# Nanobody mutations at the interface with HapK

The target was the bacterial REDY-like protein HapK.

Target sequence: MKERTLIVLFNLKDGVSEKDYEKWAKEVDIPIAGSLKSVRDFKLYRTEGIFGSDAVPPYQYIEVLDISDFDSLPNDIASEPKMNDVANKFQSLADSPIFLVTERFAG

Starting nanobody, numbered sequentially along its chain: QLQLVESGGGLVQAGGSMRLSCAASRNIELDAVGWHRQAPGKQRELVAKIIGTKTDYADSVKGRFTISRDNTKNTVYLQMNSLKVEDTAVYYCAAEFIFNGQEYWGQGTQVTVSS

Structure prediction before any mutation:
Amino acid sequence: MKERTLIVLFNLKDGVSEKDYEKWAKEVDIPIAGSLKSVRDFKLYRTEGIFGSDAVPPYQYIEVLDISDFDSLPNDIASEPKMNDVANKFQSLADSPIFLVTERFAG
Amino acid sequence: QLQLVESGGGLVQAGGSMRLSCAASRNIELDAVGWHRQAPGKQRELVAKIIGTKTDYADSVKGRFTISRDNTKNTVYLQMNSLKVEDTAVYYCAAEFIFNGQEYWGQGTQVTVSS
């Protein structure tokens, strides 16, 4: 089993409502993507600011997915027909998201 | 970004075999990778697709073509057996990142099947 944490950093595209994105994420993204066998947990974070600074944060949103078996993830996605629509919807909302594949080395 | 380079095309006699390769400039484990073909005067059609270990084929090539992947070389293959004149086309490799649908295309390789 190849455990990984997938961290997604992004801003919404111009004209996309935070309220609309957050509703879709709670009602569609989390239930569908979070139900994949290899996804143990799926958490979404809204950035409130940079600690100790008034500067605009670089990313509005952060997704954290706990992947219990990274090698199985592509097959799990292929086996869920709704994931194609989820991916396409996310692409329409997020501006050039960055997907970090990370391995927990401590904790 | 992702660059895809096809190779292995050329001239082959009907009934022959040929293997196409699609080399990627980065790891493609999280991409849906497919072979498409476009014959003269026809629309481009999906021939074969691989996501992880799962494969899917057009009916016209089932049993004759096999898509496979070697993740250590970032390469996807199309093994084409029992070739027919109607398989003549430009073959394109395409990849789609599974999380956001971003597509990448190669420039294509010509396959010509002579009778």

All structures and binding effects described here were computed, and none was measured.

## Round 1: I51V

The CDR2 mutation I51V was predicted to leave binding about the same. Isoleucine had rested against target P74 and A78, whereas valine, one carbon smaller, reached only P74. Elsewhere, binder E29 gained a salt bridge with target K2. The loss and the gain may have offset each other, or neither mattered much. The starting design remained the running best.

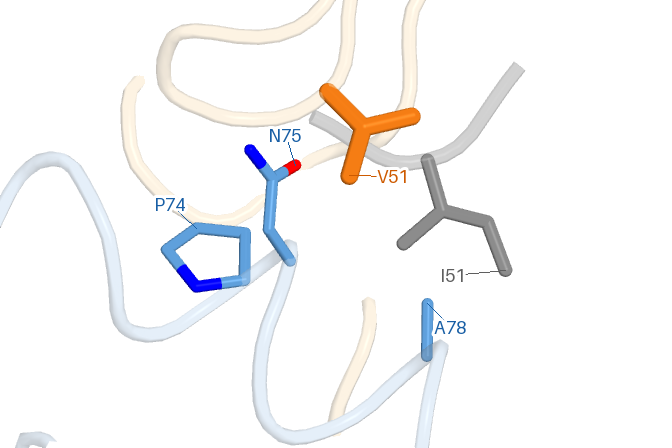
I51V beside target P74, N75 and A78, with the old side chain in gray, the new one in orange and target residues in blue. Each close-up shows one of several predicted models, with close polar atoms joined by dashes; the description keeps to bonds found in a majority of the models.

## Round 2: E29G

With E29G in CDR1, the nanobody was predicted to bind worse. The glutamate had sat near target D71, so removing its negative charge might have relieved a repulsion. However, the glycine variant could not be placed reliably on the target, leaving no contacts to explain the result. Glycine may have made the loop too flexible. E29 was kept.

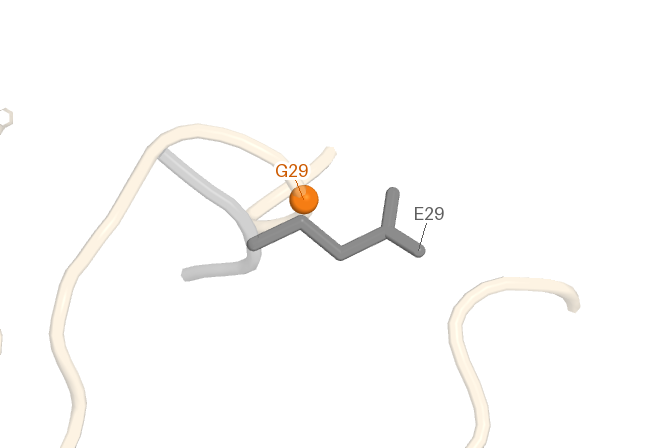
The binder's E29G mutation, with no target residue near enough to be drawn.

## Round 3: F97Y

F97Y, in CDR3, was predicted to be harmful. The binder's phenylalanine had lain against target F99, pairing two nonpolar rings, while the tyrosine variant had no dependable bound arrangement. Tyrosine adds only a hydroxyl, so one inference is that this spot lacked the room or the hydrogen-bond partner for it. F97 stayed.

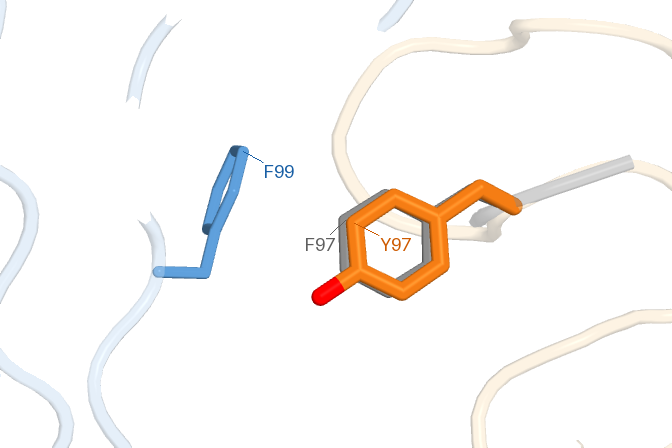
The binder's F97Y mutation next to target F99.

## Round 4: N100H

The CDR3 mutation N100H was predicted to be harmless, though no improvement. Asparagine had leaned on target Q91 and formed a backbone hydrogen bond with it. Histidine instead hydrogen-bonded to target N84. Exchanging one polar partner for another on this helical stretch appeared to be an even trade, and N100 was retained.

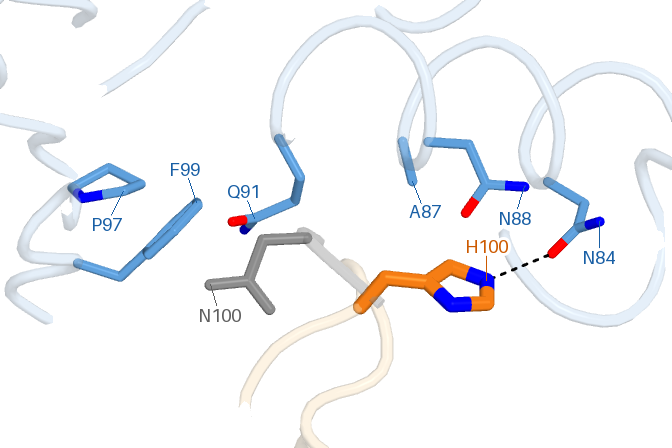
N100H among target N84, A87, N88, Q91, P97 and F99.

## Round 5: F99L

The nanobody carrying F99L in CDR3 was predicted to bind better, and it became the running best. Binder F99 had touched target L6, L73, I77 and F99, of which leucine kept only target F99. Nearby, binder Q102 gained a hydrogen bond to target Q91, while binder N100 lost its backbone bond to that residue.

The reduced packing does not itself explain the gain. Possibly the smaller side chain let CDR3 settle more comfortably while still offering a nonpolar surface to the target's ring.

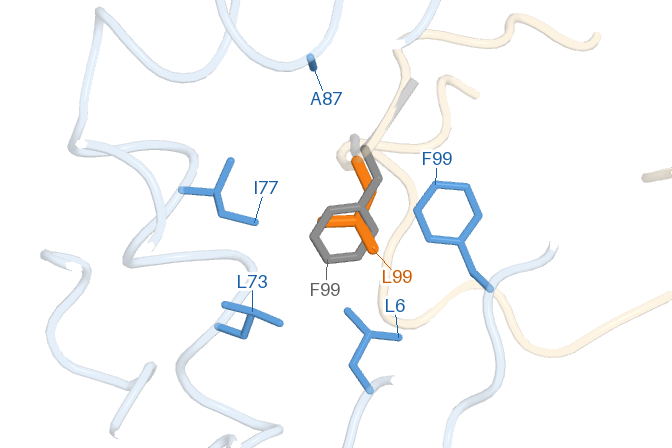
The binder's F99L mutation with target L6, L73, I77, A87 and F99.

## Round 6: K54Q

Predicted binding hardly changed with K54Q in CDR2. Lysine had hydrogen-bonded to target S79, and glutamine did the same. Both can donate a hydrogen bond to a serine, which suggests that the positive charge was dispensable here. The mutation was not carried forward.

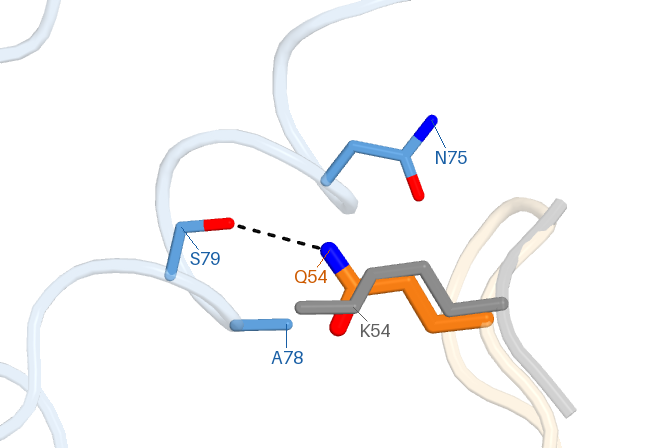
K54Q near target N75, A78 and S79.

## Round 7: K54H

K54H, at the same CDR2 position, was predicted to be neutral. Histidine gave up the bond to target S79, formed one to target N75, and nestled against N75 and A78. Lysine, glutamine and histidine each found a polar partner on this surface, which may be why they fared alike. The running best kept K54.

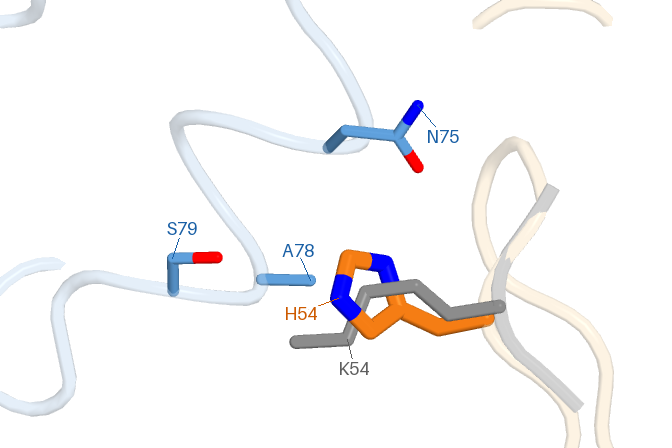
K54H alongside target N75, A78 and S79.

## Round 8: I51Y

Introducing I51Y in CDR2 gave a design predicted to bind far worse. In the running best, isoleucine sat against target A78; with tyrosine, no trustworthy complex emerged. Since the smaller valine had been tolerated, the likely difficulty was fitting a large ring with a polar tip into a space suited to a compact aliphatic group. I51 was retained.

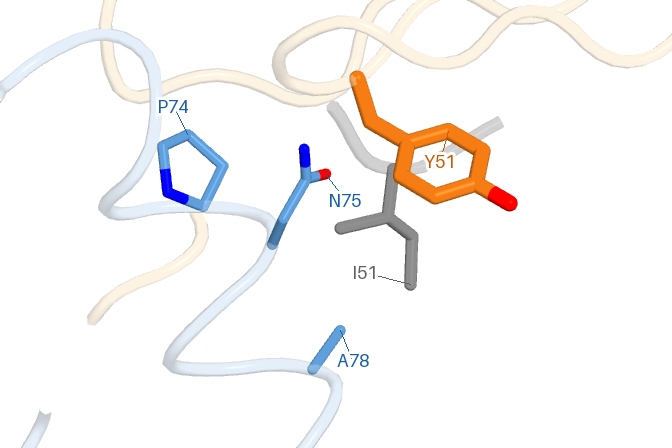
I51Y with target P74, N75 and A78.

## Round 9: E96R

The charge reversal E96R in CDR3 was predicted to be helpful. Glutamate had only grazed target N84. Arginine hydrogen-bonded to both the backbone and the side chain of N84, and also to target N88.

Arginine is longer and ends in a group rich in hydrogen-bond donors, a good match for the carbonyl oxygens of asparagines and the main chain. Its partners were uncharged, so reach and hydrogen bonding probably accounted for the gain. E96R joined F99L in the running best.

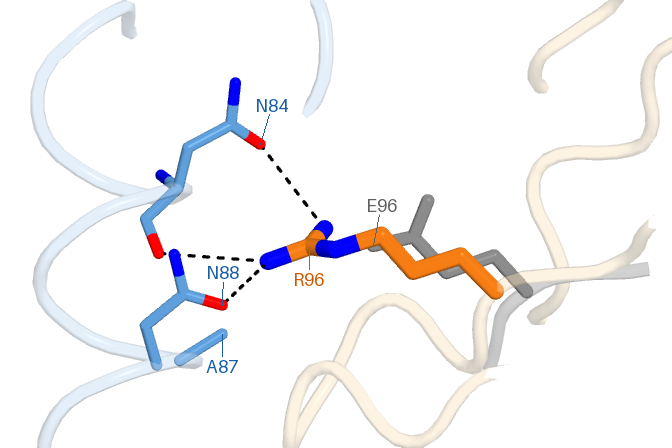
E96R facing target N84, A87 and N88.

## Round 10: G101L

G101L in CDR3 was predicted to be very harmful. Glycine had lightly brushed target A87, N88 and Q91. Leucine pressed against A87 and N88, but binder R96 lost hydrogen bonds to target N84 and N88. A side chain here may have wedged the loop away from the helix, adding local packing at a neighbor's expense. The mutation was dropped.

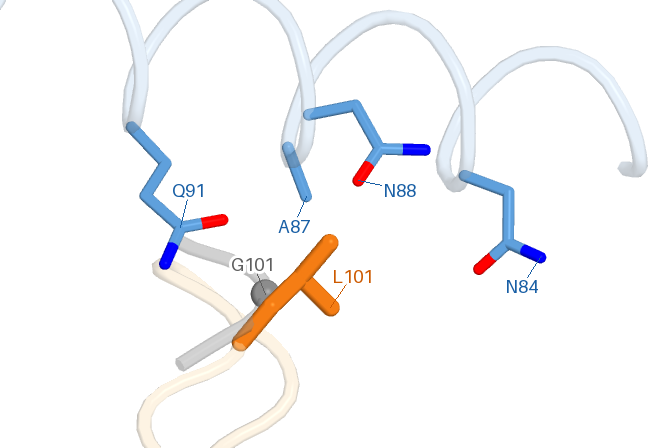
G101L beside target N84, A87, N88 and Q91.

## Round 11: I98M

With I98M in CDR3, the design was predicted to bind about as well as the running best. Methionine covered target P74 and I77, as isoleucine had, and binder L30 picked up a contact with target L73. This nonpolar patch seemed to accept a more flexible hydrophobic chain without rewarding it, so methionine was not adopted.

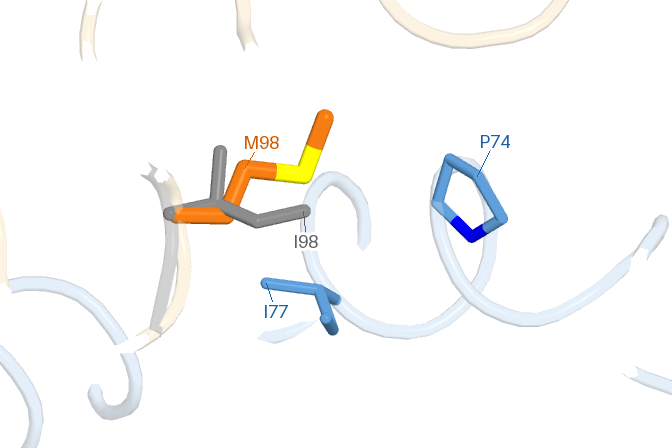
I98M against target P74 and I77.

## Round 12: G101V

The CDR3 variant G101V was predicted to bind far worse and was set aside. Glycine had skimmed target A87, N88 and Q91, but the valine variant's position on the target was too uncertain to read contacts from. Valine is smaller than leucine, yet it too may have crowded the helix or prevented a backbone shape available to glycine.

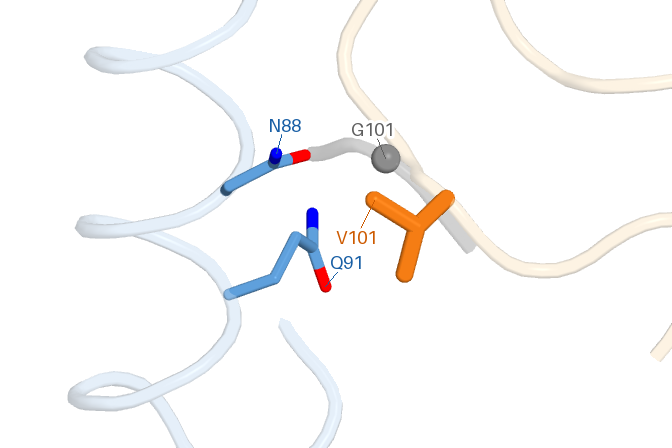
G101V near target N88 and Q91.

## Round 13: R96S

R96S in CDR3 was predicted to be harmful. Arginine's hydrogen bonds to target N84 and N88 disappeared, and serine made no lasting contact with the target. Serine can donate a hydrogen bond, but it was probably too short to span the gap. The running best kept R96.

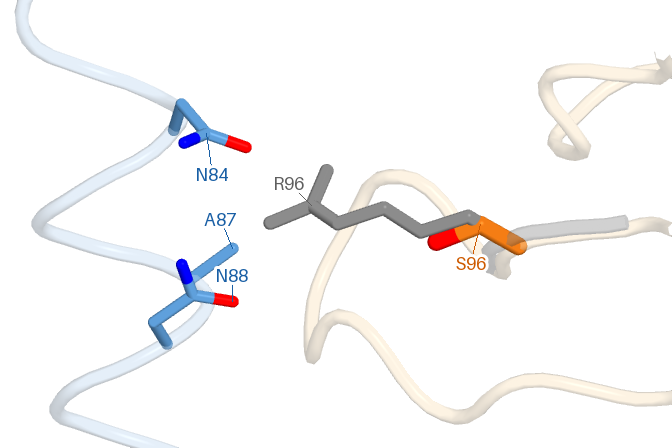
R96S with target N84, A87 and N88.

## Round 14: G101W

Much worse binding was predicted for G101W in CDR3. In place of glycine's glancing contacts, tryptophan lay against target N84 and A87, and binder R96 again lost hydrogen bonds to target N84 and N88. Valine, leucine and tryptophan all carried large penalties despite their different sizes, suggesting that the loop needed glycine's minimal bulk or its backbone freedom. G101 stayed.

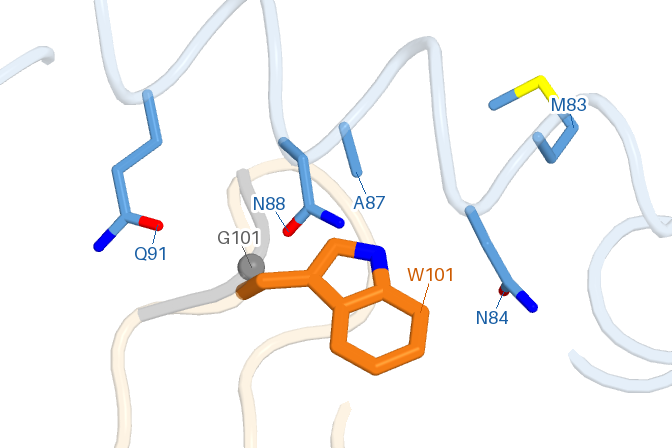
G101W among target M83, N84, A87, N88 and Q91.

## Round 15: N100I

The design with N100I in CDR3 was predicted to bind worse. In the running best, asparagine touched target F99, while isoleucine reached target F90, Q91 and P97 as well. Binder K54 also gained contact with target A78, binder L99 met target I77, and binder Q102 added a backbone hydrogen bond to target Q91.

These contacts do not explain the result, and they show that a busier interface need not give a better prediction. N100 was kept.

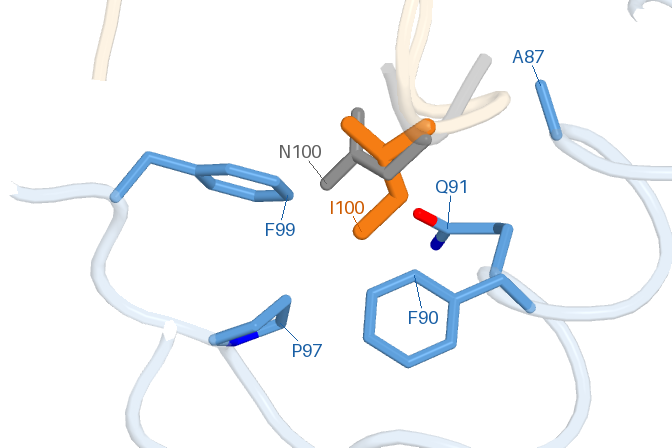
N100I with target A87, F90, Q91, P97 and F99.

## Round 16: I98L

I98L in CDR3 was predicted to be helpful. Like isoleucine, leucine rested on target P74 and I77, and binder L30 gained a contact with target L73. Methionine had produced the same pattern without a benefit, so that extra contact alone cannot explain the gain.

Leucine branches farther from the backbone than isoleucine and is less flexible than methionine, which may have given it a closer fit to the patch. I98L entered the running best alongside E96R and F99L.

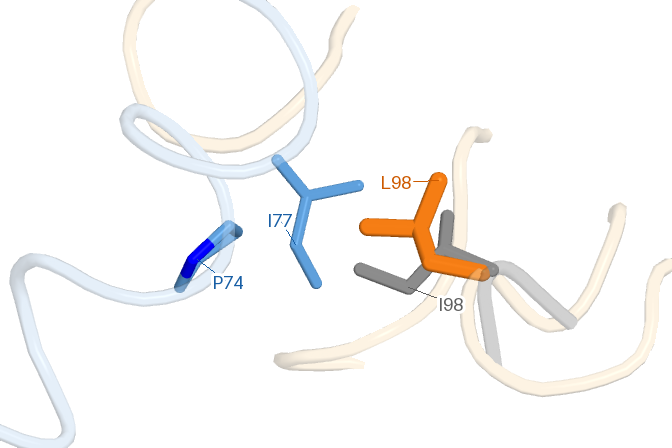
I98L next to target P74 and I77.

## Round 17: G52D

In CDR2, G52D was predicted to be very harmful. Glycine had made only faint contact with target P74 and N75. Aspartate pushed up against N75, and the adjacent binder T53 lost its backbone and side-chain hydrogen bonds to that residue. The added bulk and charge probably disturbed the close approach those bonds required. G52 was retained.

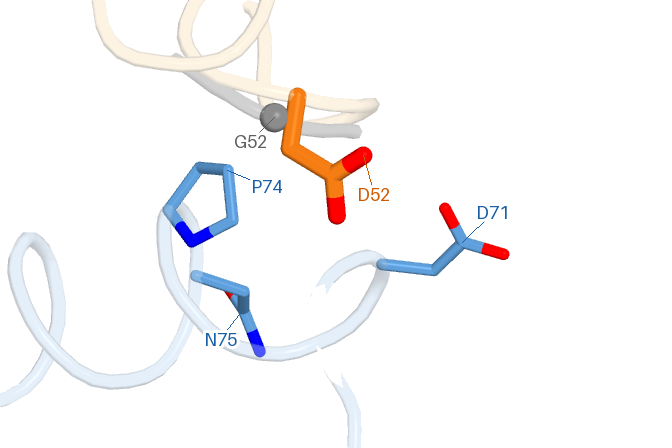
G52D beside target D71, P74 and N75.

## Round 18: R96E

R96E, which restored the starting residue at this CDR3 position, gave a design predicted to bind worse. Arginine's hydrogen bonds to target N84 and N88 gave way to a marginal contact with N84. The preference for arginine thus held with binder L98 present, consistent with a need for a long hydrogen-bond donor. R96 stayed.

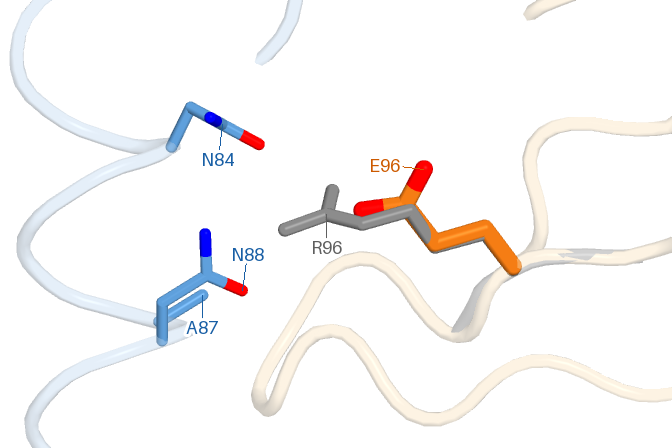
R96E opposite target N84, A87 and N88.

## Round 19: L30V

The CDR1 mutation L30V was predicted to be harmful. Leucine had spanned target F70, L73 and P74, but valine reached only F70. Binder E29 also ceased to lie near the like charge of target D71, though any relief was apparently too small to repay the lost hydrophobic coverage. L30 was kept.

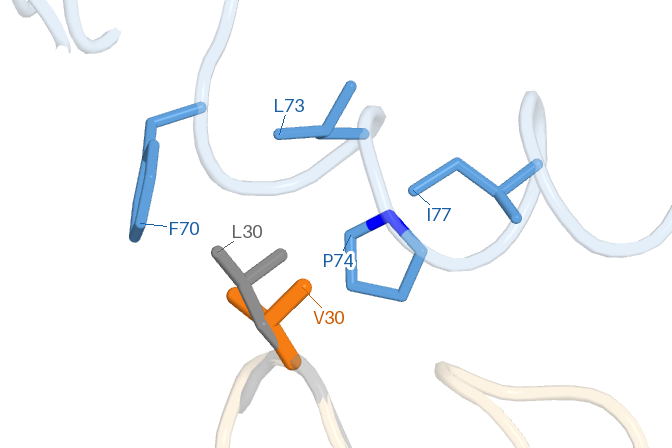
L30V with target F70, L73, P74 and I77.

## The overall best: E96R, I98L and F99L

The best design of the series differed from the start by three CDR3 mutations. It was predicted to bind far better than the start, and its interface was modelled with confidence.

Final sequence: QLQLVESGGGLVQAGGSMRLSCAASRNIELDAVGWHRQAPGKQRELVAKIIGTKTDYADSVKGRFTISRDNTKNTVYLQMNSLKVEDTAVYYCAARFLLNGQEYWGQGTQVTVSS

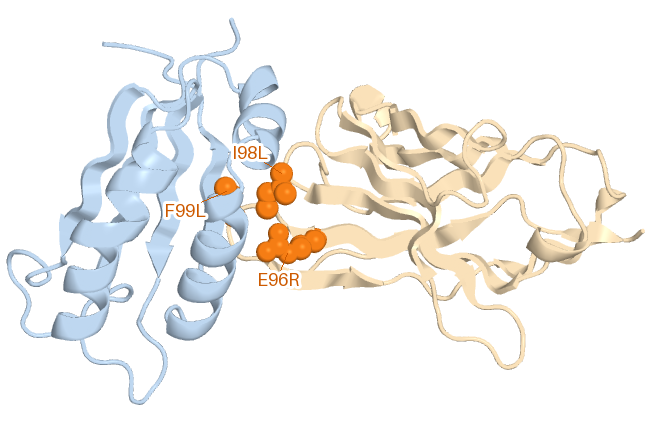
The whole final complex, with the target in pale blue, the binder in pale orange and the side chains changed by E96R, I98L and F99L as orange spheres.

## What HapK wants from a binder

The predictions favored well-fitted nonpolar side chains on the target's hydrophobic surface. Binder L30 covered target F70, L73 and P74, binder L98 met target P74 and I77, and binder F97 and L99 lay against target F99. Leucine was preferred to the alternatives tried at binder positions 30, 98 and 99, and phenylalanine to tyrosine at 97. Position 51 suited a compact residue, either isoleucine or valine.

Around that surface, the models favored hydrogen bonds, most clearly from a long donor, binder R96, to target N84 and N88. Binder T53 bonded to target N75 and binder Q102 to target Q91, although neither was mutated. Binder position 54 accepted lysine, glutamine or histidine.

The largest predicted penalties came from adding bulk at binder positions 51, 52 and 101, so the two glycines are best preserved and position 51 kept small. The predictions also argued against glycine at 29, isoleucine at 100, and a short or acidic residue at 96. Extra packing was a poor bargain wherever it came with the loss of another binder residue's hydrogen bonds.